Changing a minibinder against an ester cyclase

The target, an ester cyclase sequence from Oceanospirillales: MTSVNKSLVEKHIDLSWNKGKYGLLQQIVAKGFRYQTTFKDGFRDFEGYVEYVEDIRRAVPDLEVIVEEIMSEDDKVITFSTFCGSFNKPLFGMPANGKIIAFSAASVWIIHRGKIKEQTTMVDLAGLQKQLNA

The starting binder, 71 residues long: MDDDDRAAELRRELRQLLADLQEGIDEAEEDMREYRRRGDRDPRTDRRYDIFLRLYRFVEKLLRRAERAAR

The predicted pose of the binder on its target:
């Protein structure tokens, strides 16, 4: 079990979601990086992932991602994270309401030769919708 | 916020992640059945199924370990 893999994933989350430093992010992502979720859209490559991150960061300009739990074994890392911020634009098909919103996501990360090769993320959309409707 | 509370919360989170991965597996299986009915192949759907199943096995192993530690 290696703390190097946990640190790499924490750096990935910070560089992408918190800072938007994609040039630095690219340096810790493996060739052929793939991002996927349970959506039917298939995989995104690195460029597609950056576009996705930017869409969310524009909708939630005060976005902060907090890693609540992190664990690793072999070549894999699991994170449980909270995304916090104010919704200025519609997101995930939900209208903007200006509220401070927090939603959860769980991700599994695969590390290959010291770089992030794959990320699978499950977003708690039901929990988010409940907060927006309150 | 003590270690027992954190451990219980982690087990709950792992169970939810397993359920989400199972849903992804089920969705991929449904897509695969549709492609087979039409005589088509979609390597992306096959890969998605394989990835989700591999992740499911990994998370299941971690949950079983956490449950054993809780007695």
């Amino acid at each position: 079990m290696t703390s190097v893999n946990k640190s790499l994933v924490e750096k990935h989350i910070d560089l992408s979601w918190n800072k938007g430093k994609y040039g630095l992010l690219q340096q810790i992502v493996a060739k052929g990086f793939r991002y996927q979720t349970t959506f039917k859209d298939g995989f995104r490559d690195f460029e597609g992932y950056v576009e996705y991150v930017e869409d969310i960061r524009r909708a939630v300009p005060d976005l902060e991602v907090i890693v609540e739990e992190i664990m690793s074994e072999d070549d894999k890392v699991i994170t449980f994270s909270t995304f916090c911020g104010s919704f200025n634009k519609p997101l995930f098909g939900m209208p903007a309401n200006g509220k401070i919103i927090a939603f959860s996501a769980a991700s599994v990360w695969i590390i290959h030769r010291g770089k992030i090769k794959e990320q699978t993320t499950m977003v708690d959309l039901a929990g988010l919708q409940k907060q927006l409707n309150a | 916020m003590d270690d027992d509370d954190r451990a219980a919360e982690l087990r709950r989170e792992l169970r939810q992640l397993l359920a989400d991965l199972q849903e992804g597996i089920d969705e991929a299986e449904e897509d695969m059945r549709e492609y087979r009915r039409r005589g088509d192949r979609d390597p992306r759907t096959d890969r998605r199924y394989d990835i989700f199943l591999r992740l499911y096995r990994f998370v299941e192993k971690l949950l079983r370990r956490a449950e054993r530690a809780a007695r």

The binder lays two helices across a site made mostly of strands. There the target offers nonpolar M71, I78, F80, A106, V108 and M122, along with charged R34, K40, E69, E73, K76, E118 and D124. All structures and binding outcomes here are computed, and none has been measured. Each mutant is made from, and compared with, the best design so far, called the baseline. Changes always name binder residues.

Q: In the first helix, L10 rests on target M71 and F80, and L17 on I78, F80 and A106. In the second, K61 pairs with target E73. Does L10N/L17F/K61R lose affinity?

A: Yes, a loss is predicted, and the mutant has no reliable pose. Polar asparagine may suit the greasy patch under position 10 poorly, though no change is tested alone.

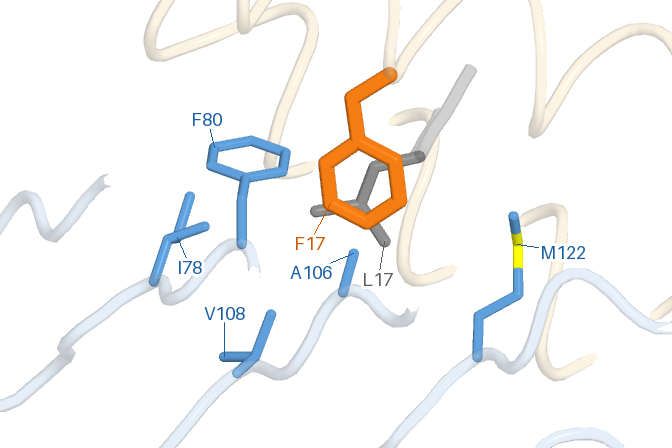
L17F beside target I78, F80 and A106, with the old side chain gray, the new one orange and target residues blue. Each close-up shows one of several predicted models, with close polar atoms joined by dashes; the discussion ignores those that don't recur across predictions.

Q: Besides L17, the binder has R48 grazing target K40 and F43, and I51 against Q36. If we introduce L17I/R48N/I51R, should we expect improvement?

A: No, expect a decline. The binder's placement becomes uncertain, so contacts cannot explain it. Branching near the backbone may fit position 17 badly, but the other changes could equally be responsible.

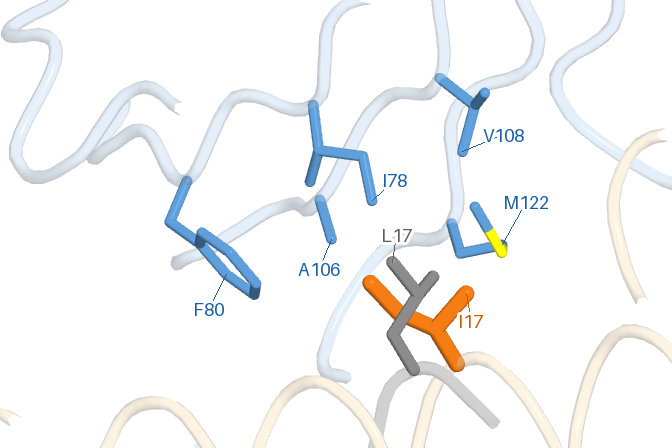
L17I with target I78, F80, A106, V108 and M122.

Q: Binder L21 touches target M122. Is the effect of L21W on affinity positive, negative or null?

A: Negative, by prediction. No convincing pose emerges, perhaps because tryptophan needs more room than this spot offers.

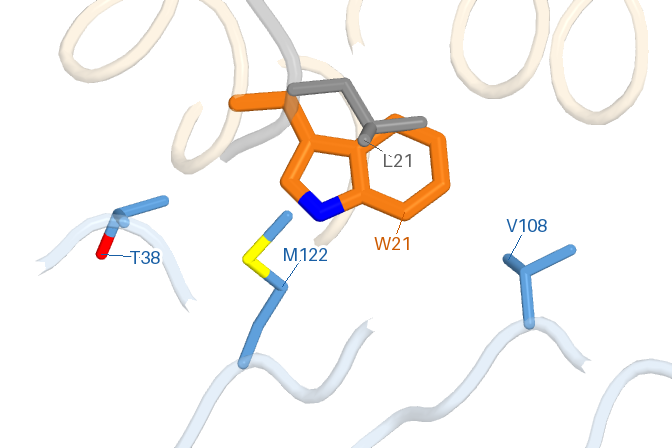
L21W laid onto the earlier pose, near target T38, V108 and M122.

Q: Binder L14 lies against target M71 and F80. Does L14Y make a better or a worse binder?

A: A worse one, as modelled, with no dependable placement. A rigid ring may crowd a space that accommodates leucine.

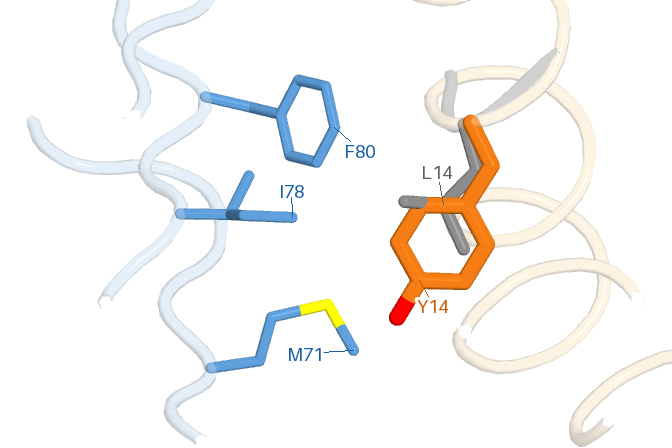
L14Y laid onto the earlier pose, near target M71, I78 and F80.

Q: Binder E13 touches target F80, D20 touches M122, and L55 meets K76, V108 and T120. How would you categorise E13M/D20I/L55V: enhancing, reducing or neutral?

A: Neutral in predicted affinity, so the baseline stays. M13 reaches target E69 as well as F80, and I20 keeps M122, while the shorter V55 gives up K76. Small gains and losses may cancel.

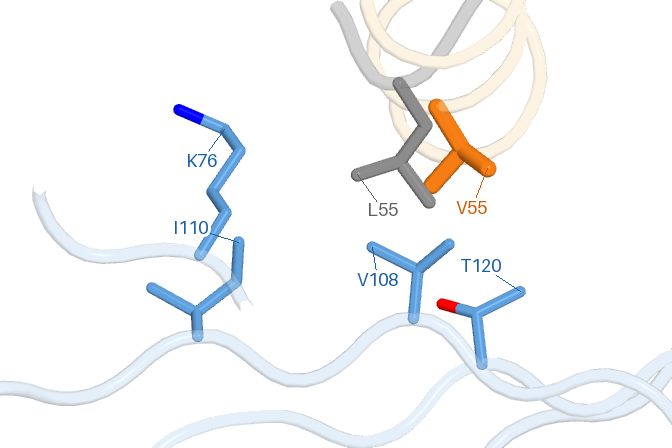
L55V with target K76, V108, I110 and T120.

Q: E13 and D20 still touch target F80 and M122, while R65 forms a salt bridge with E73. Is E13K/D20L/R65A expected to enhance or reduce affinity?

A: Expected to do neither. K13 gains a salt bridge with target E69, L20 stays on M122, and A65 lets go of E73. One charge pair possibly makes up for the other.

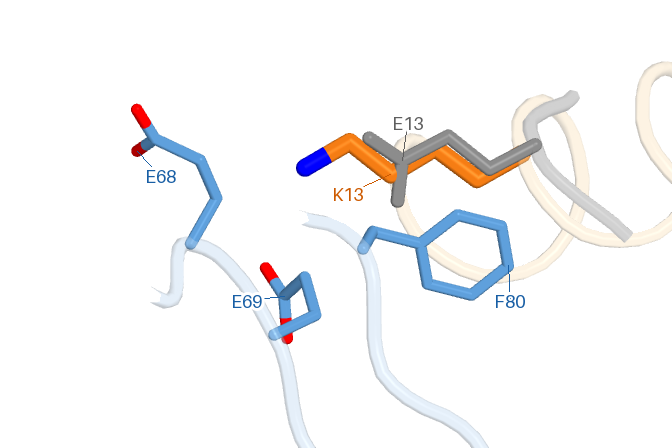
E13K with target E68, E69 and F80.

Q: Binder L10 covers target M71 and F80, R44 brushes F43, and R65 pairs with E73. Does L10A/R44M/R65A lose affinity?

A: Yes, the prediction is weaker binding, without a settled pose. R65A was tolerated in the previous combination, so suspicion falls on the loss of leucine's nonpolar bulk at position 10.

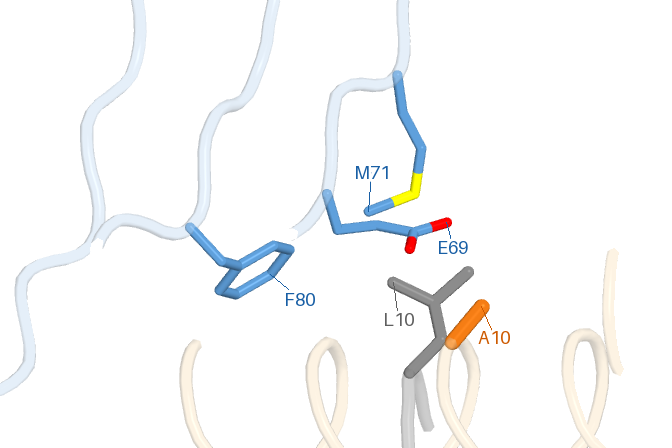
L10A with target E69, M71 and F80.

Q: The acidic E13 sits against target F80. Should we expect E13L to improve the binder?

A: Yes, improvement is expected, and this becomes the baseline. L13 packs against target F80 and E69. Leucine probably suits the aromatic ring better and removes a negative charge near E69.

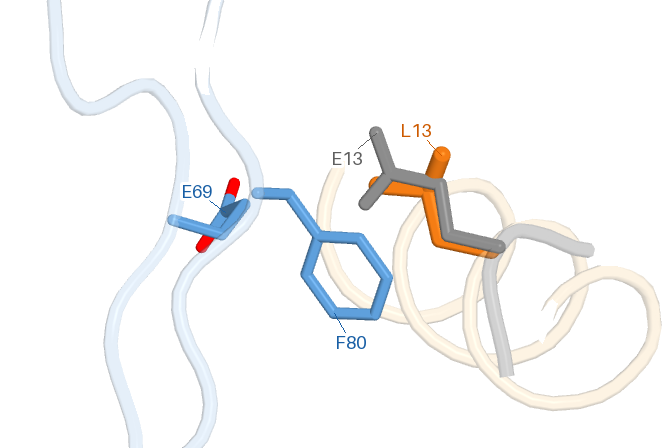
E13L with target E69 and F80.

Q: In the second helix, R44 skims target F43, R47 lies against the like-charged R34, and R65 pairs with E73. Is the effect of R44Q/R47P/R65W positive, negative or null?

A: Strongly negative in the prediction, with no trustworthy pose. Proline may disrupt the helix, and tryptophan cannot replace the salt bridge.

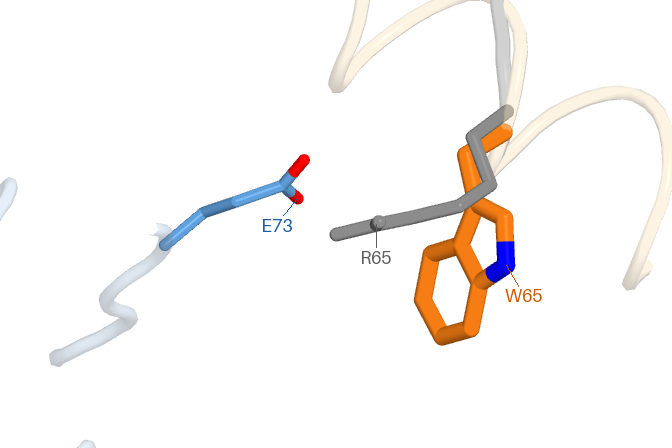
R65W laid onto the earlier pose, near target E73.

Q: Binder L13 contacts target E69 and F80, L14 contacts M71 and F80, and L17 spans I78, F80, A106 and M122. Does L13M/L14W/L17A make a better or a worse binder?

A: A much worse one, as computed, and its placement is unresolved. Tryptophan may overfill position 14 while alanine leaves a hollow at 17.

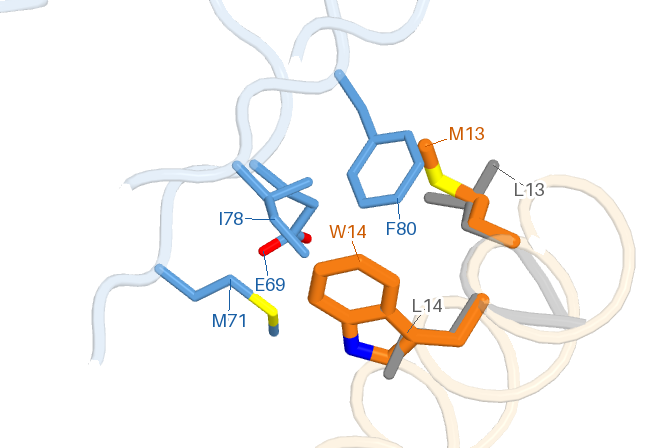
L13M and L14W laid onto the earlier pose, near target E69, M71, I78 and F80.

Q: L13 and L17 share target F80, and R48 hydrogen-bonds to the backbone of target T37. Which category fits L13N/L17E/R48H: enhancing, reducing or neutral?

A: Sharply reducing for predicted affinity. No firm pose appears. Burying an amide and an acid against nonpolar residues would be costly, which is the likeliest explanation.

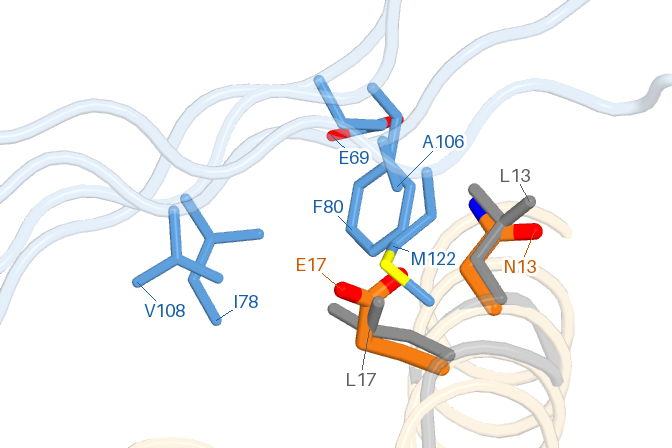
L17E and L13N laid onto the earlier pose, near target I78, F80, A106 and M122.

Q: Binder Q16 has no lasting target contact, L17 sits on I78, F80, A106 and M122, and L21 only grazes M122. Is Q16L/L17F/L21A expected to enhance or reduce affinity?

A: Expected to enhance it, and all three changes are carried forward. L16 meets target M122 and D124, F17 spreads over T38, I78, A106, S107, V108 and M122, and A21 makes no stable contact. Elsewhere, binder R6 and R12 pair with target E68 and D124.

The ring plausibly fills the site better, perhaps using room freed by A21. L17F also appeared in the weaker first mutant, so its companions seem to matter.

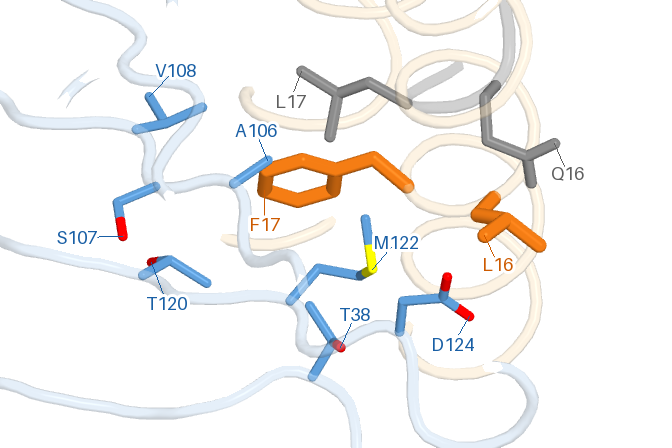
L17F and Q16L with target T38, A106, V108, M122 and D124.

Q: Binder R44 now has no regular target contact, while R47 remains against target R34. Does R44E/R47E lose affinity?

A: No, it gains predicted affinity and becomes the baseline. E47 forms a salt bridge with R34, and E44 stays clear of the target. Turning repulsion into attraction is the probable benefit, although the changes are not separated.

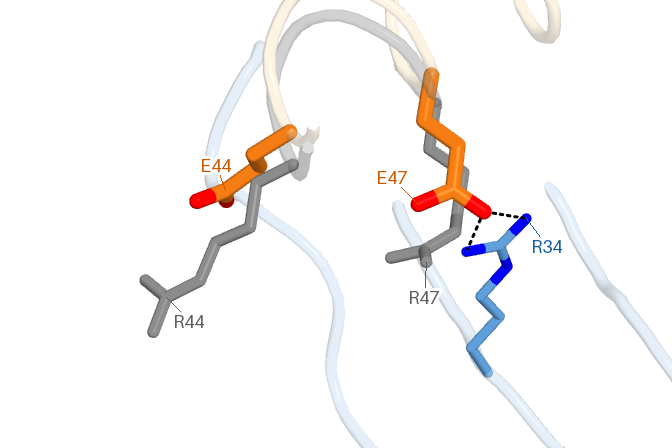
R47E and R44E with target R34.

Q: Binder E27 leans on target K40, and F58 on K76, I78 and V108. Should we expect improvement from E27K/F58S?

A: No, expect a steep decline. K27 loses its contact, and S58 only brushes K76. Removing the ring probably uncovers a nonpolar patch, and a lysine is an unlikely partner for K40.

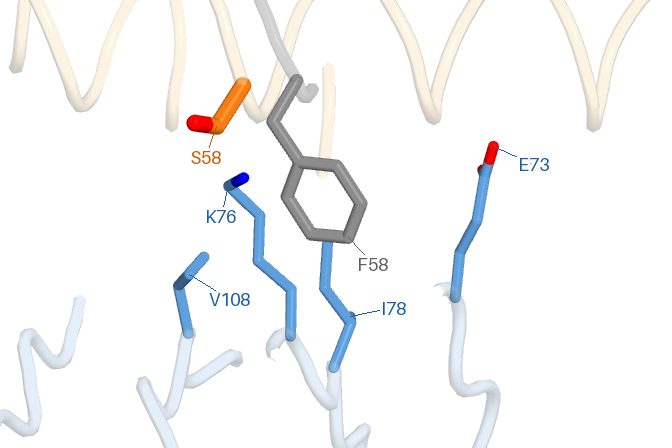
F58S with target E73, K76, I78 and V108.

Q: Binder R54 makes a salt bridge with target E118. Is the effect of R54F positive, negative or null?

A: Negative, and by a large predicted margin. F54 settles against target K76 and V108, but the bridge is gone, as is the one between binder R65 and target E73. The new packing apparently cannot repay the lost charge pairing.

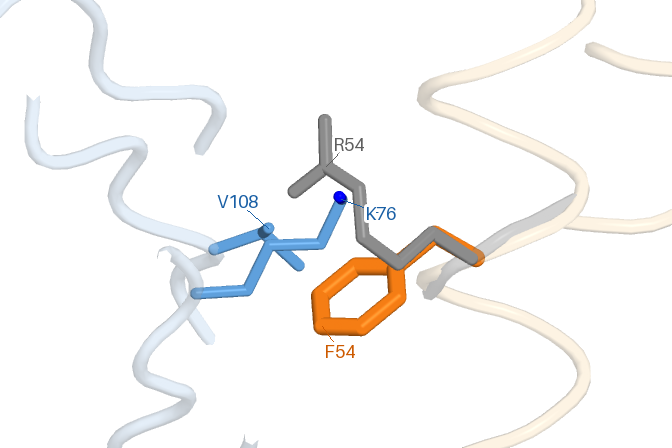
R54F near target K76 and V108, with the old binder laid onto the new pose.

Q: Binder E9 just reaches target S104, L13 covers F80, S104 and M122, and F17 lies across T38, A106, S107, V108 and M122. Does E9T/L13V/F17T make a better or a worse binder?

A: A far worse one in the model, with no credible pose. Smaller side chains at 13 and 17 probably strip away central packing, and valine and threonine are less comfortable in helices.

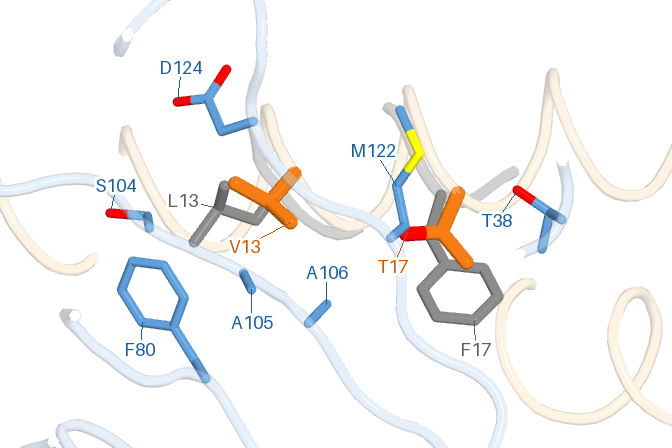
L13V and F17T with target T38, F80, S104, A106 and M122.

Q: E9 lightly touches target S104, I51 rests on F43, and L55 on V108 and T120. Would you class E9R/I51S/L55I as enhancing, reducing or neutral?

A: Enhancing, by prediction, and all three changes join the baseline. R9 hydrogen-bonds to target S104, S51 hydrogen-bonds to Q36 and E118, and I55 keeps V108 and T120. The new polar contacts may explain the gain, though none is isolated.

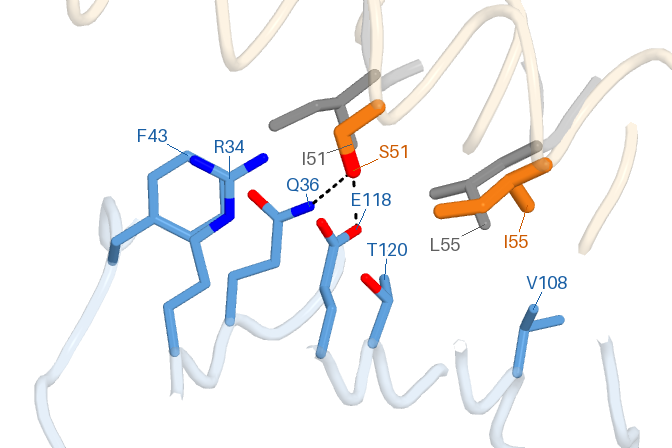
I51S and L55I with target Q36, F43, V108, E118 and T120.

Q: Binder L14 touches target F80, while R57 and E67 have no consistent target partner. Is L14F/R57A/E67Q expected to enhance or reduce affinity?

A: Expected to reduce it. F14 reaches both M71 and F80, and A57 and Q67 stay unengaged, but binder E23 and E27 lose their salt bridges with target K40. The ring may nudge the first helix, in keeping with the other aromatic changes at 14.

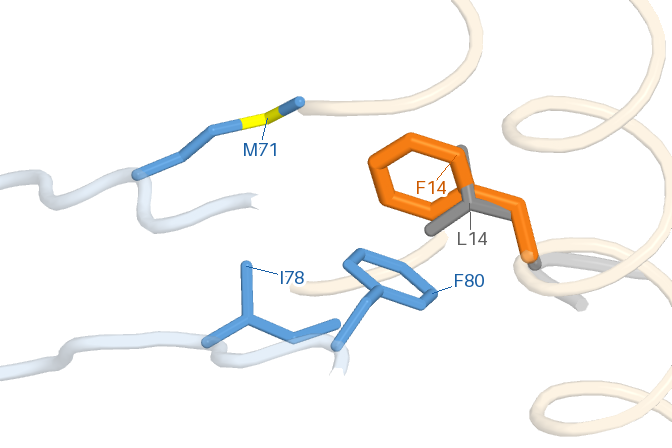
L14F with target M71, I78 and F80.

The best design is therefore the baseline established by E9R/I51S/L55I, carrying E9R/E13L/Q16L/L17F/L21A/R44E/R47E/I51S/L55I in all. It is predicted to bind far better than the start, with a confidently modelled interface.

Its sequence: MDDDDRAARLRRLLRLFLADAQEGIDEAEEDMREYRRRGDRDPETDERYDSFLRIYRFVEKLLRRAERAAR

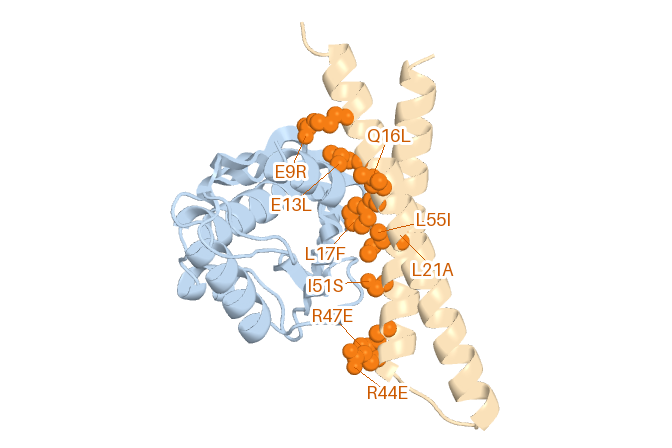
The final complex, with the target pale blue, the binder pale orange and side chains that differ from the start as orange spheres.

For this target, the predictions favor a closely fitted nonpolar core. That means binder leucines at 10, 13 and 14 around target F80, L16 on M122, and F17 over A106, V108 and M122, accompanied by a small residue at 21. On the second helix, I55 and F58 cover target V108, and L62 meets M71 and I78.

Around that core, they favor complementary polar side chains: binder R54 for target E118, E47 for R34, E23 and E27 for K40, R12 for D124, and hydrogen bonding from R9 and S51. They disfavor aromatic rings at 14, tryptophan at 21 and phenylalanine in place of R54. On the weaker evidence of combined changes, they also argue against small or polar residues at 10, 17 and 58, and proline at 47.